Shaping a minibinder against methylated-DNA--[protein]-cysteine S-methyltransferase

One arginine stands out at this site on the DNA repair protein methylated-DNA--[protein]-cysteine S-methyltransferase. Projecting from a target helix, it meets two helices and a loop of a 78-residue minibinder. All the structures and binding outcomes that follow come from computation, and none has been measured.

Target sequence: MPTRTQISKSGLTQFQIAVLQKLQSVPRGRVTTYQYLARAIGRPRAVRAVGNALNANPWIISVPCHRVVRNNGEIGGYARGAKRKALVLKNEGIMTRQGKIVDFEKKLYRFG

Starting binder: MSPEERQEDRDIMELLSLSREFRETVARRSYLSREERRLVRDIMRVLTRFYRFLQSSDGSFPFEEAFREVRRAIRRLR

Backbone model:
């Protein structure tokens, strides 16, 4: 796992660092939304910028971008790879049906 | 769905499971020798390539080689 210090020294913007550091708190077996993540870093209107920060993530194994989904439980894709994202989520015990999280409300992590 | 697609899905799931097992194996170690740190670095490079493959829209990945390397590393570090 990258440390908070490693993330802060990565050459990313302060906003991008905040997004990736906050995302590290989302546990395996849970998901969050772009909106909840934006709210959690104090920037509730910055939803598109959150998506860009996730795409800039250099620690693709240990910072869990696959755990971020849309507000309605639609998983979207890594670029065009919704099937692959569904497989990654399934490996974490999170089932999907037709591109949506099964039991979404139970899986949703709201940062506390 | 073609047999090739089903096989890729199984391979993806297996390597995801091995990736988790590898990381847990390393996490249980309080100390790693220089050789062991080198091994961990090599496996992390393999897994980084795997995760980049997952995010791409096309391409292939050498699953059999990755399985062998990661399983061997887990055995050595266990």

That arginine is Arg84. The binder's first helix lies along it and its target neighbors Lys83, Leu87, Val88, Lys90 and Asn91, while the second helix meets the target loop residues Ile60, Ile61 and Tyr78. Each round alters the best design so far, called the reference, and is compared with it.

Round 1 puts arginine in place of the binder's Glu8, which forms a salt bridge with target Arg84, and proline in place of Arg52, which rests on target Ile60. Predicted binding is far weaker, and the variant has no reliable placement on the target. Charge repulsion and a proline disrupting the second helix are both plausible causes.

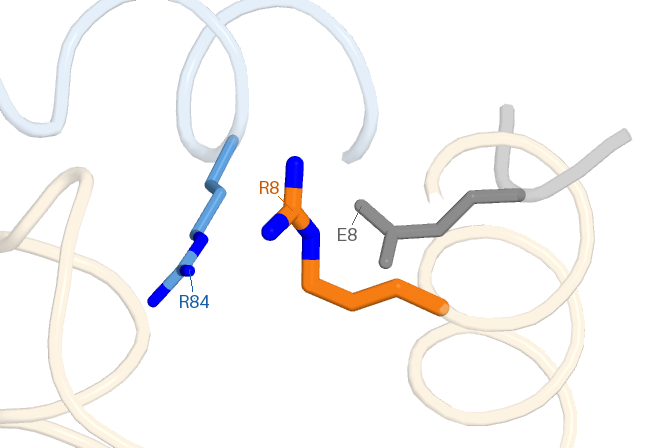
Arginine in place of binder Glu8 near target Arg84, with the old side chain gray, the new one orange and the target blue. In every panel, a dashed line is a polar contact in that particular model; the text follows the consensus of the predictions, so the two can differ.

Round 2 tries tryptophan in place of Asp9, a first-helix residue that pairs with the target's Lys83 and touches its Leu87. The variant scores far below the reference. Its bound arrangement is uncertain, but trading a salt bridge for a bulky ring is the likely cost.

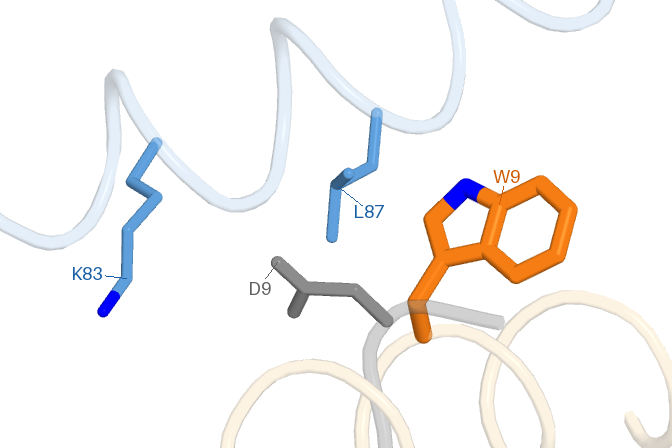
Tryptophan in place of binder Asp9, with target Lys83 and Leu87.

Round 3 combines leucine in place of Arg20, which lies against the target's like-charged Arg28, with aspartate in place of Gln55, which contacts target Ile60 and Tyr78. The pair comes out far behind in the prediction, with no dependable contacts to inspect. Any relief from repulsion is apparently outweighed, though either substitution could be responsible.

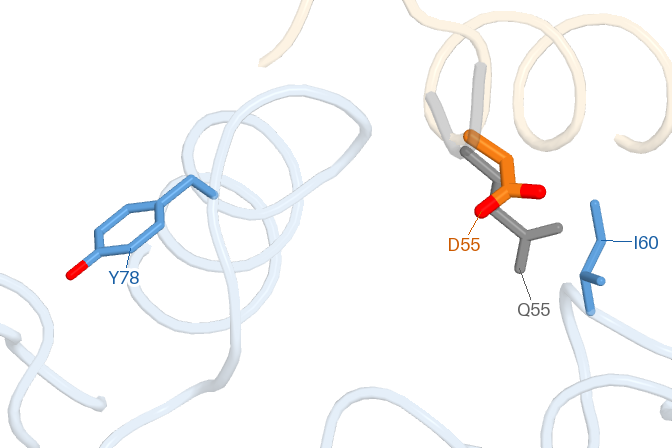
Aspartate in place of binder Gln55, with target Ile60 and Tyr78.

Round 4 brings lysine in place of Leu16, which sits against target Val88 and Asn91, and methionine in place of Leu47, which grazes target Ile61. The change is computed to be strongly unfavorable, and no clear binding mode emerges. A charge beside valine would plausibly be costly, but the methionine's share is unknown.

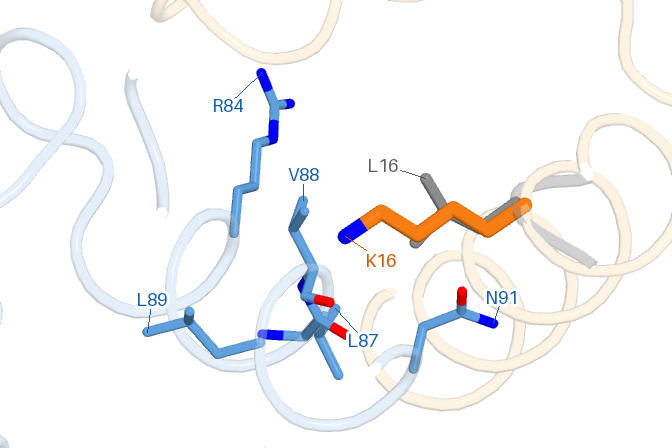
Lysine in place of binder Leu16, overlaid on the reference's pose, with target Arg84, Leu87, Val88 and Asn91.

In round 5, tyrosines stand in place of Asp9, the partner of target Lys83, and Ser56, a loop residue that hydrogen bonds to target Arg84. Predicted binding is much weaker, and the binder finds no settled position. Both variants with a ring at position 9 fare badly, which suggests that the small acid matters, although the loss of serine may contribute here.

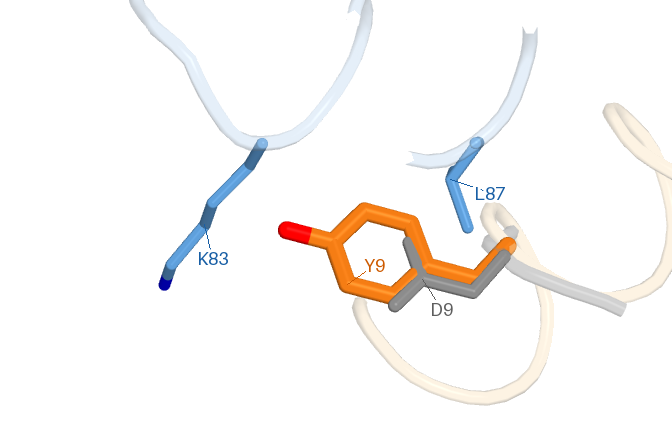
Tyrosine in place of binder Asp9, with target Lys83 and Leu87.

Round 6 has leucine in place of Ser19, which makes no lasting target contact, and phenylalanine in place of Tyr51, which covers target Ile60 and Ile61. This design scores far below the reference, and its geometry is too uncertain to explain why. The tyrosine hydroxyl may matter, or the added leucine may interfere.

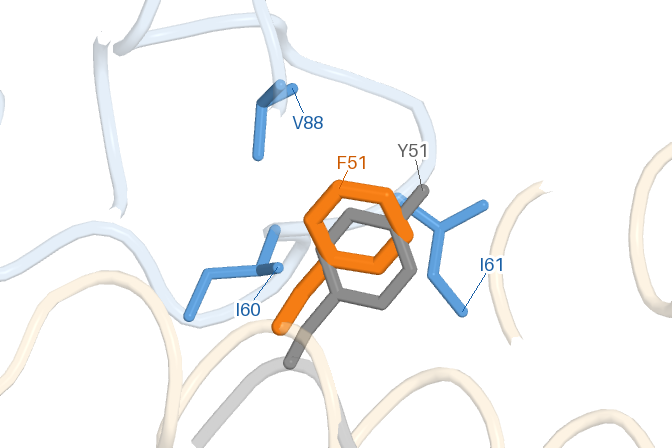
Phenylalanine in place of binder Tyr51, with target Ile60, Ile61 and Val88.

Round 7 sets valine in place of Leu16, beside target Val88 and Asn91, and glutamate in place of Phe53, which meets target Arg84 through packing and a backbone hydrogen bond. The prediction puts it far behind, without a trustworthy complex. Valine is shorter and less suited to a helix, and glutamate gives up the ring's broad surface, so both may hurt.

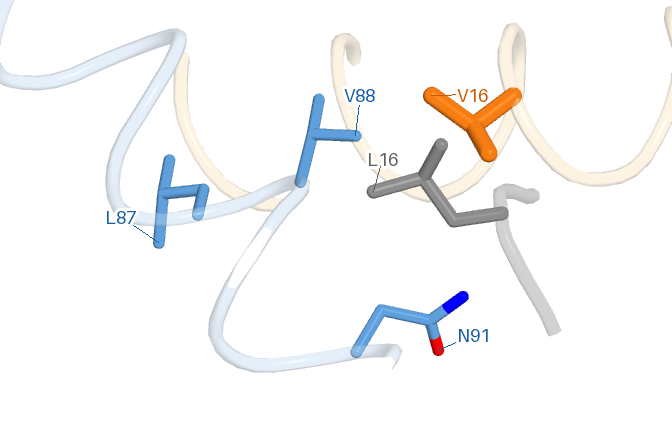
Valine in place of binder Leu16, with target Leu87, Val88 and Asn91.

Round 8 introduces isoleucine in place of Glu8, the acid paired with target Arg84, and methionine in place of Leu54, which brushes target Tyr78, Arg84 and Val88. The result is computed to be highly unfavorable, so the starting design remains the reference. The docking is again unresolved. Both variants lacking Glu8 point to the value of its salt bridge, though neither isolates it.

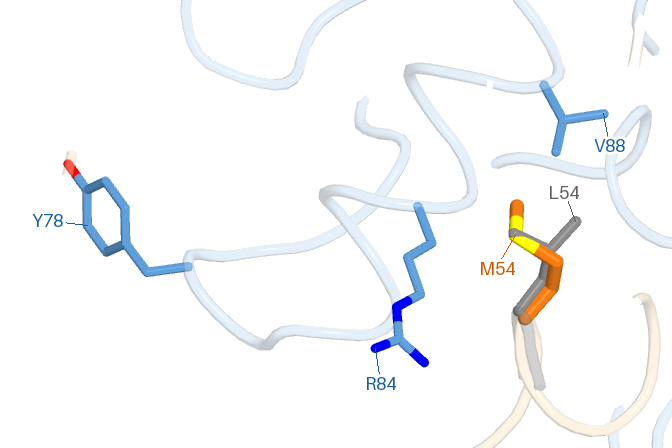
Methionine in place of binder Leu54, with target Tyr78, Arg84 and Val88.

Round 9 puts tyrosine in place of Arg52, on target Ile60, and glutamate in place of Asp58, a loop residue with no regular target partner. The variant comes out ahead in the prediction and becomes the reference, carrying both substitutions forward. Tyr52 keeps the Ile60 contact, Glu58 remains unengaged, and binder Ser57 now leans on target Arg80. An aromatic face probably suits isoleucine better than a charged chain does, but a shift in the loop could also account for the gain.

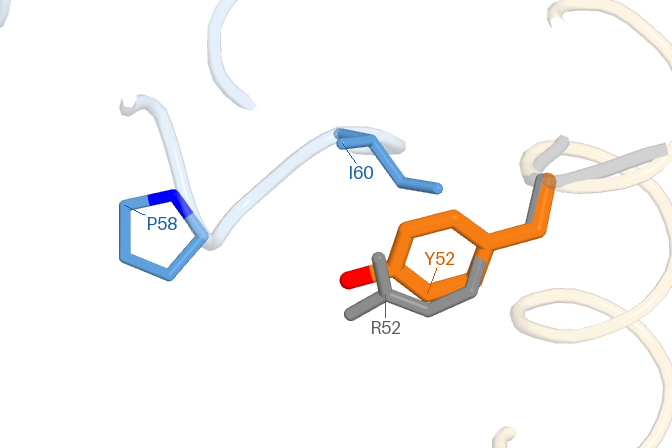
Tyrosine in place of binder Arg52, with target Pro58 and Ile60.

Round 10 changes the second helix, with isoleucine in place of Leu47 and glutamate in place of Thr48. Both old residues skim target Ile61, and the threonine also skims Ile60. Predicted binding is stronger, and both substitutions are kept. Ile47 now packs against target Ile61, Glu48 stays at the fringe, and binder Gln55 picks up the contact with target Ile60 seen at the start. A closer nonpolar fit is a reasonable explanation, though the substitutions cannot be credited separately.

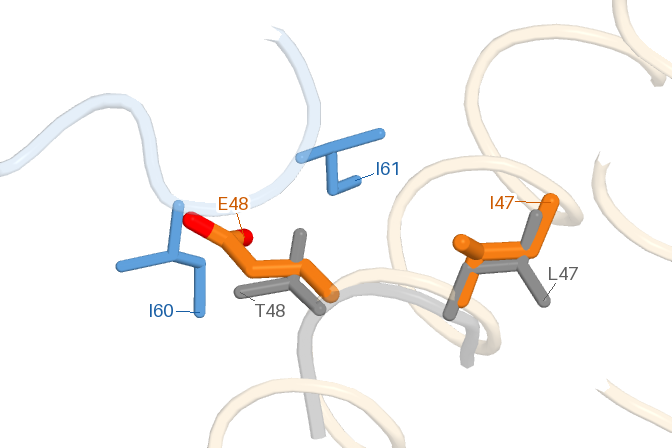
Isoleucine and glutamate in place of binder Leu47 and Thr48, with target Ile60 and Ile61.

Round 11 tests leucine in place of Tyr51, the ring over target Ile60 and Ile61. It scores far below the reference. Leucine still touches both isoleucines, while target Ile60 gains binder Glu48 as a neighbor and loses Gln55. These modest shifts hardly explain so large a drop. Together with round 6, the result suggests a need for tyrosine's particular shape and perhaps its hydroxyl.

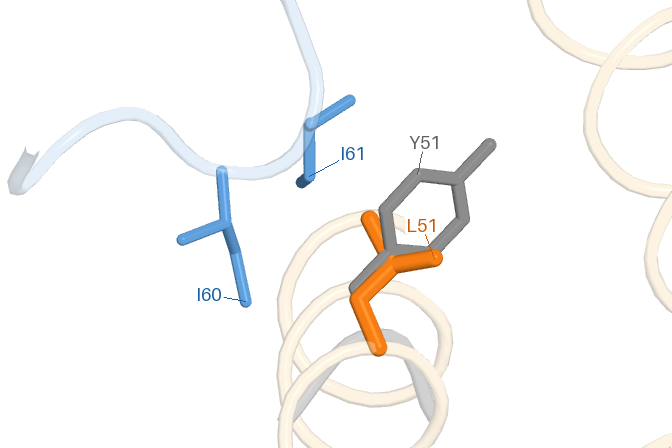
Leucine in place of binder Tyr51, with target Ile60 and Ile61.

Round 12 uses methionine in place of Arg23, which reaches from the first helix to target Ile61. The substitution is computed to be favorable and joins the reference. Met23 keeps that contact, presumably offering isoleucine a flexible chain without the burden of a charge. Elsewhere, binder Asp9 adds packing against target Lys83, Gln55 forms a backbone-to-backbone hydrogen bond with target Ala79, and Glu58 gains a backbone hydrogen bond with target Arg80. In exchange, Gln55 leaves target Ile60 and Ser56 loses its backbone bond to target Arg84.

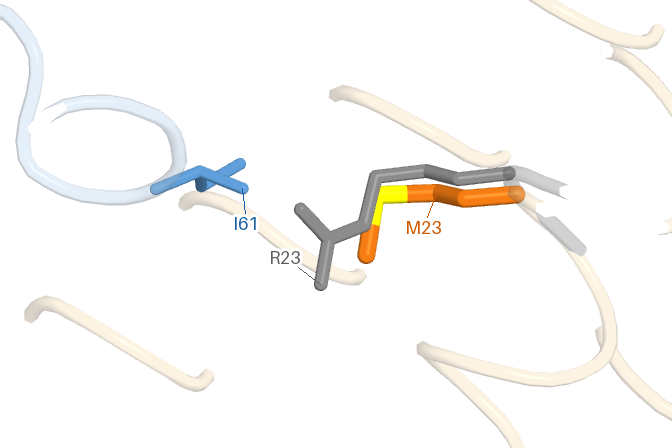
Methionine in place of binder Arg23, with target Ile61.

Round 13 installs tryptophans in place of Gln55, which engages target Tyr78 and Ala79, and Ser56, now only lightly touching target Ala79, Arg80 and Arg84. The design scores about level with the reference and is not adopted. Trp55 reaches target His66, Lys85 and Val88, and Trp56 meets target Ile60. Binder Met13 and Leu54 gain backbone hydrogen bonds to target Asn91 and Arg84 respectively, and Leu54 settles against target Val88. However, the binder loses the Asp9 packing and Glu58 bond from round 12, so gains and losses seem to cancel.

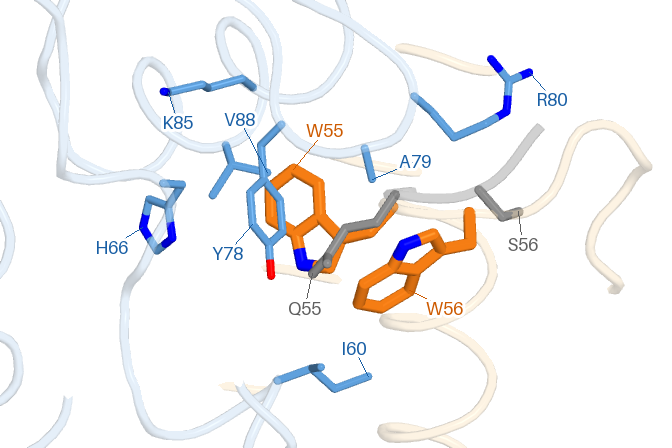
Tryptophans in place of binder Gln55 and Ser56, with target residues including Ile60, His66, Tyr78, Lys85 and Val88.

Round 14 tries glutamine in place of Phe53, whose ring lies against target Arg84. Predicted binding is weaker. The backbone hydrogen bond to the arginine survives, but the packing goes, as does that of binder Asp9 on target Lys83. Arginine often sits well against aromatic rings, and a preference for one here would also fit round 7.

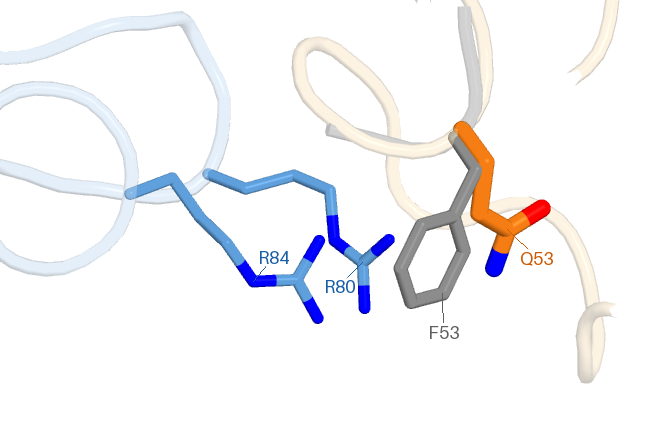
Glutamine in place of binder Phe53, with target Arg80 and Arg84.

Round 15 puts phenylalanine in place of Leu16, against target Val88 and Asn91. The variant comes out far behind in the prediction. The ring keeps both neighbors, but target Asn91 now hydrogen bonds to binder Arg20 instead of Ser17. Arg20 and Asp9 lose their packing on target Arg28 and Lys83, while Ser56 regains its backbone bond to target Arg84. The larger side chain probably nudges the first helix out of position. With the lysine and valine variants, this suggests a space fitted to leucine.

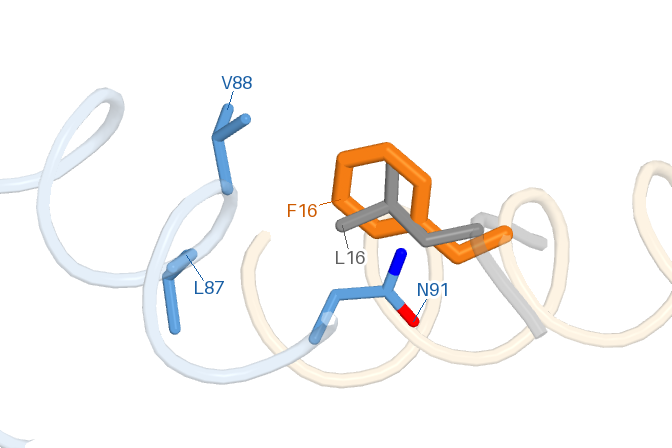
Phenylalanine in place of binder Leu16, with target Leu87, Val88 and Asn91.

Round 16 pairs phenylalanine in place of Ile12, which rests on target Leu87, with tryptophan in place of Ser57, now in glancing contact with target Ala79 and Arg80. The combination is computed to be very unfavorable, and no convincing bound structure results. Crowding by either ring is a possible cause.

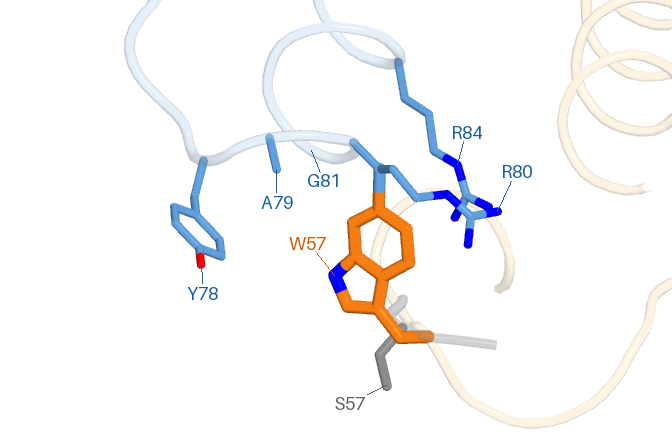
Tryptophan in place of binder Ser57, with target Tyr78, Ala79, Arg80, Gly81 and Arg84.

Round 17 returns to aspartate in place of Gln55, this time alone, where the glutamine lies on target Tyr78 and shares a backbone bond with target Ala79. It scores below the reference. Asp55 keeps neither contact and only grazes target Ile60. Binder Ser56 recovers its hydrogen bonding to target Arg84, but Glu58 loses its bond to target Arg80 and Asp9 its packing on target Lys83. A short, charged side chain seems poorly suited to this loop, which may also bear on round 3.

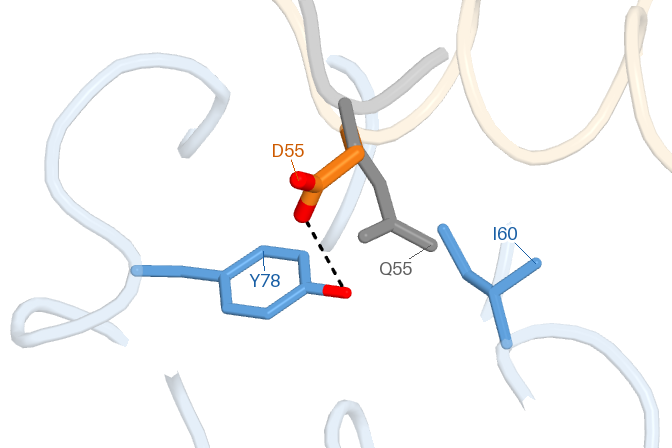
Aspartate in place of binder Gln55, with target Ile60 and Tyr78.

The best design overall is the one from round 12, with Met23, Ile47, Glu48, Tyr52 and Glu58. Its predicted binding is far stronger than that of the start, and its interface is modelled with confidence.

Final binder: MSPEERQEDRDIMELLSLSREFMETVARRSYLSREERRLVRDIMRVIERFYYFLQSSEGSFPFEEAFREVRRAIRRLR

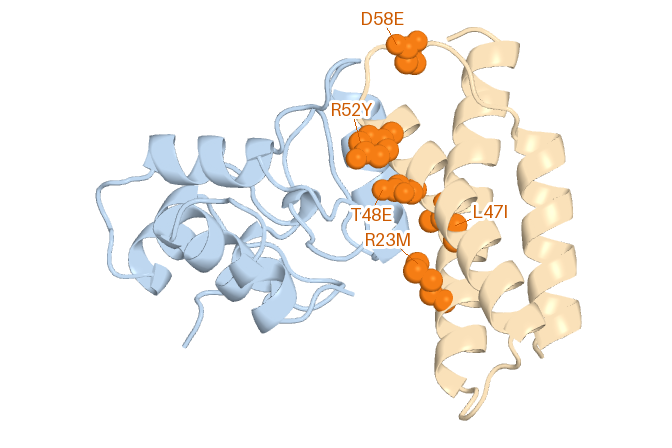
The final complex, with the target pale blue, the binder pale orange and side chains that differ from the start as orange spheres.

Along the target helix, the predictions favor acids at binder positions 8 and 9, facing Arg84 and Lys83. Beside them, the binder's nonpolar Ile12, Met13 and Leu16 cover target Leu87 and Val88, and Ser17 hydrogen bonds to target Asn91. Around target Ile60 and Ile61, they favor uncharged packing from Met23 and Tyr51, and probably from Ile47 and Tyr52, each of which arrives with a second substitution. Binder position 53 is best served by a ring against target Arg84, and position 55 by glutamine over aspartate beside target Tyr78.

The predictions argue against removing the paired acids, putting large rings at binder positions 9, 16 and possibly 12, or trading Tyr51 for leucine or Phe53 for a polar residue. What they favor is a binder that preserves its close fit to the target helix while improving its nonpolar cover of the target's neighboring isoleucines.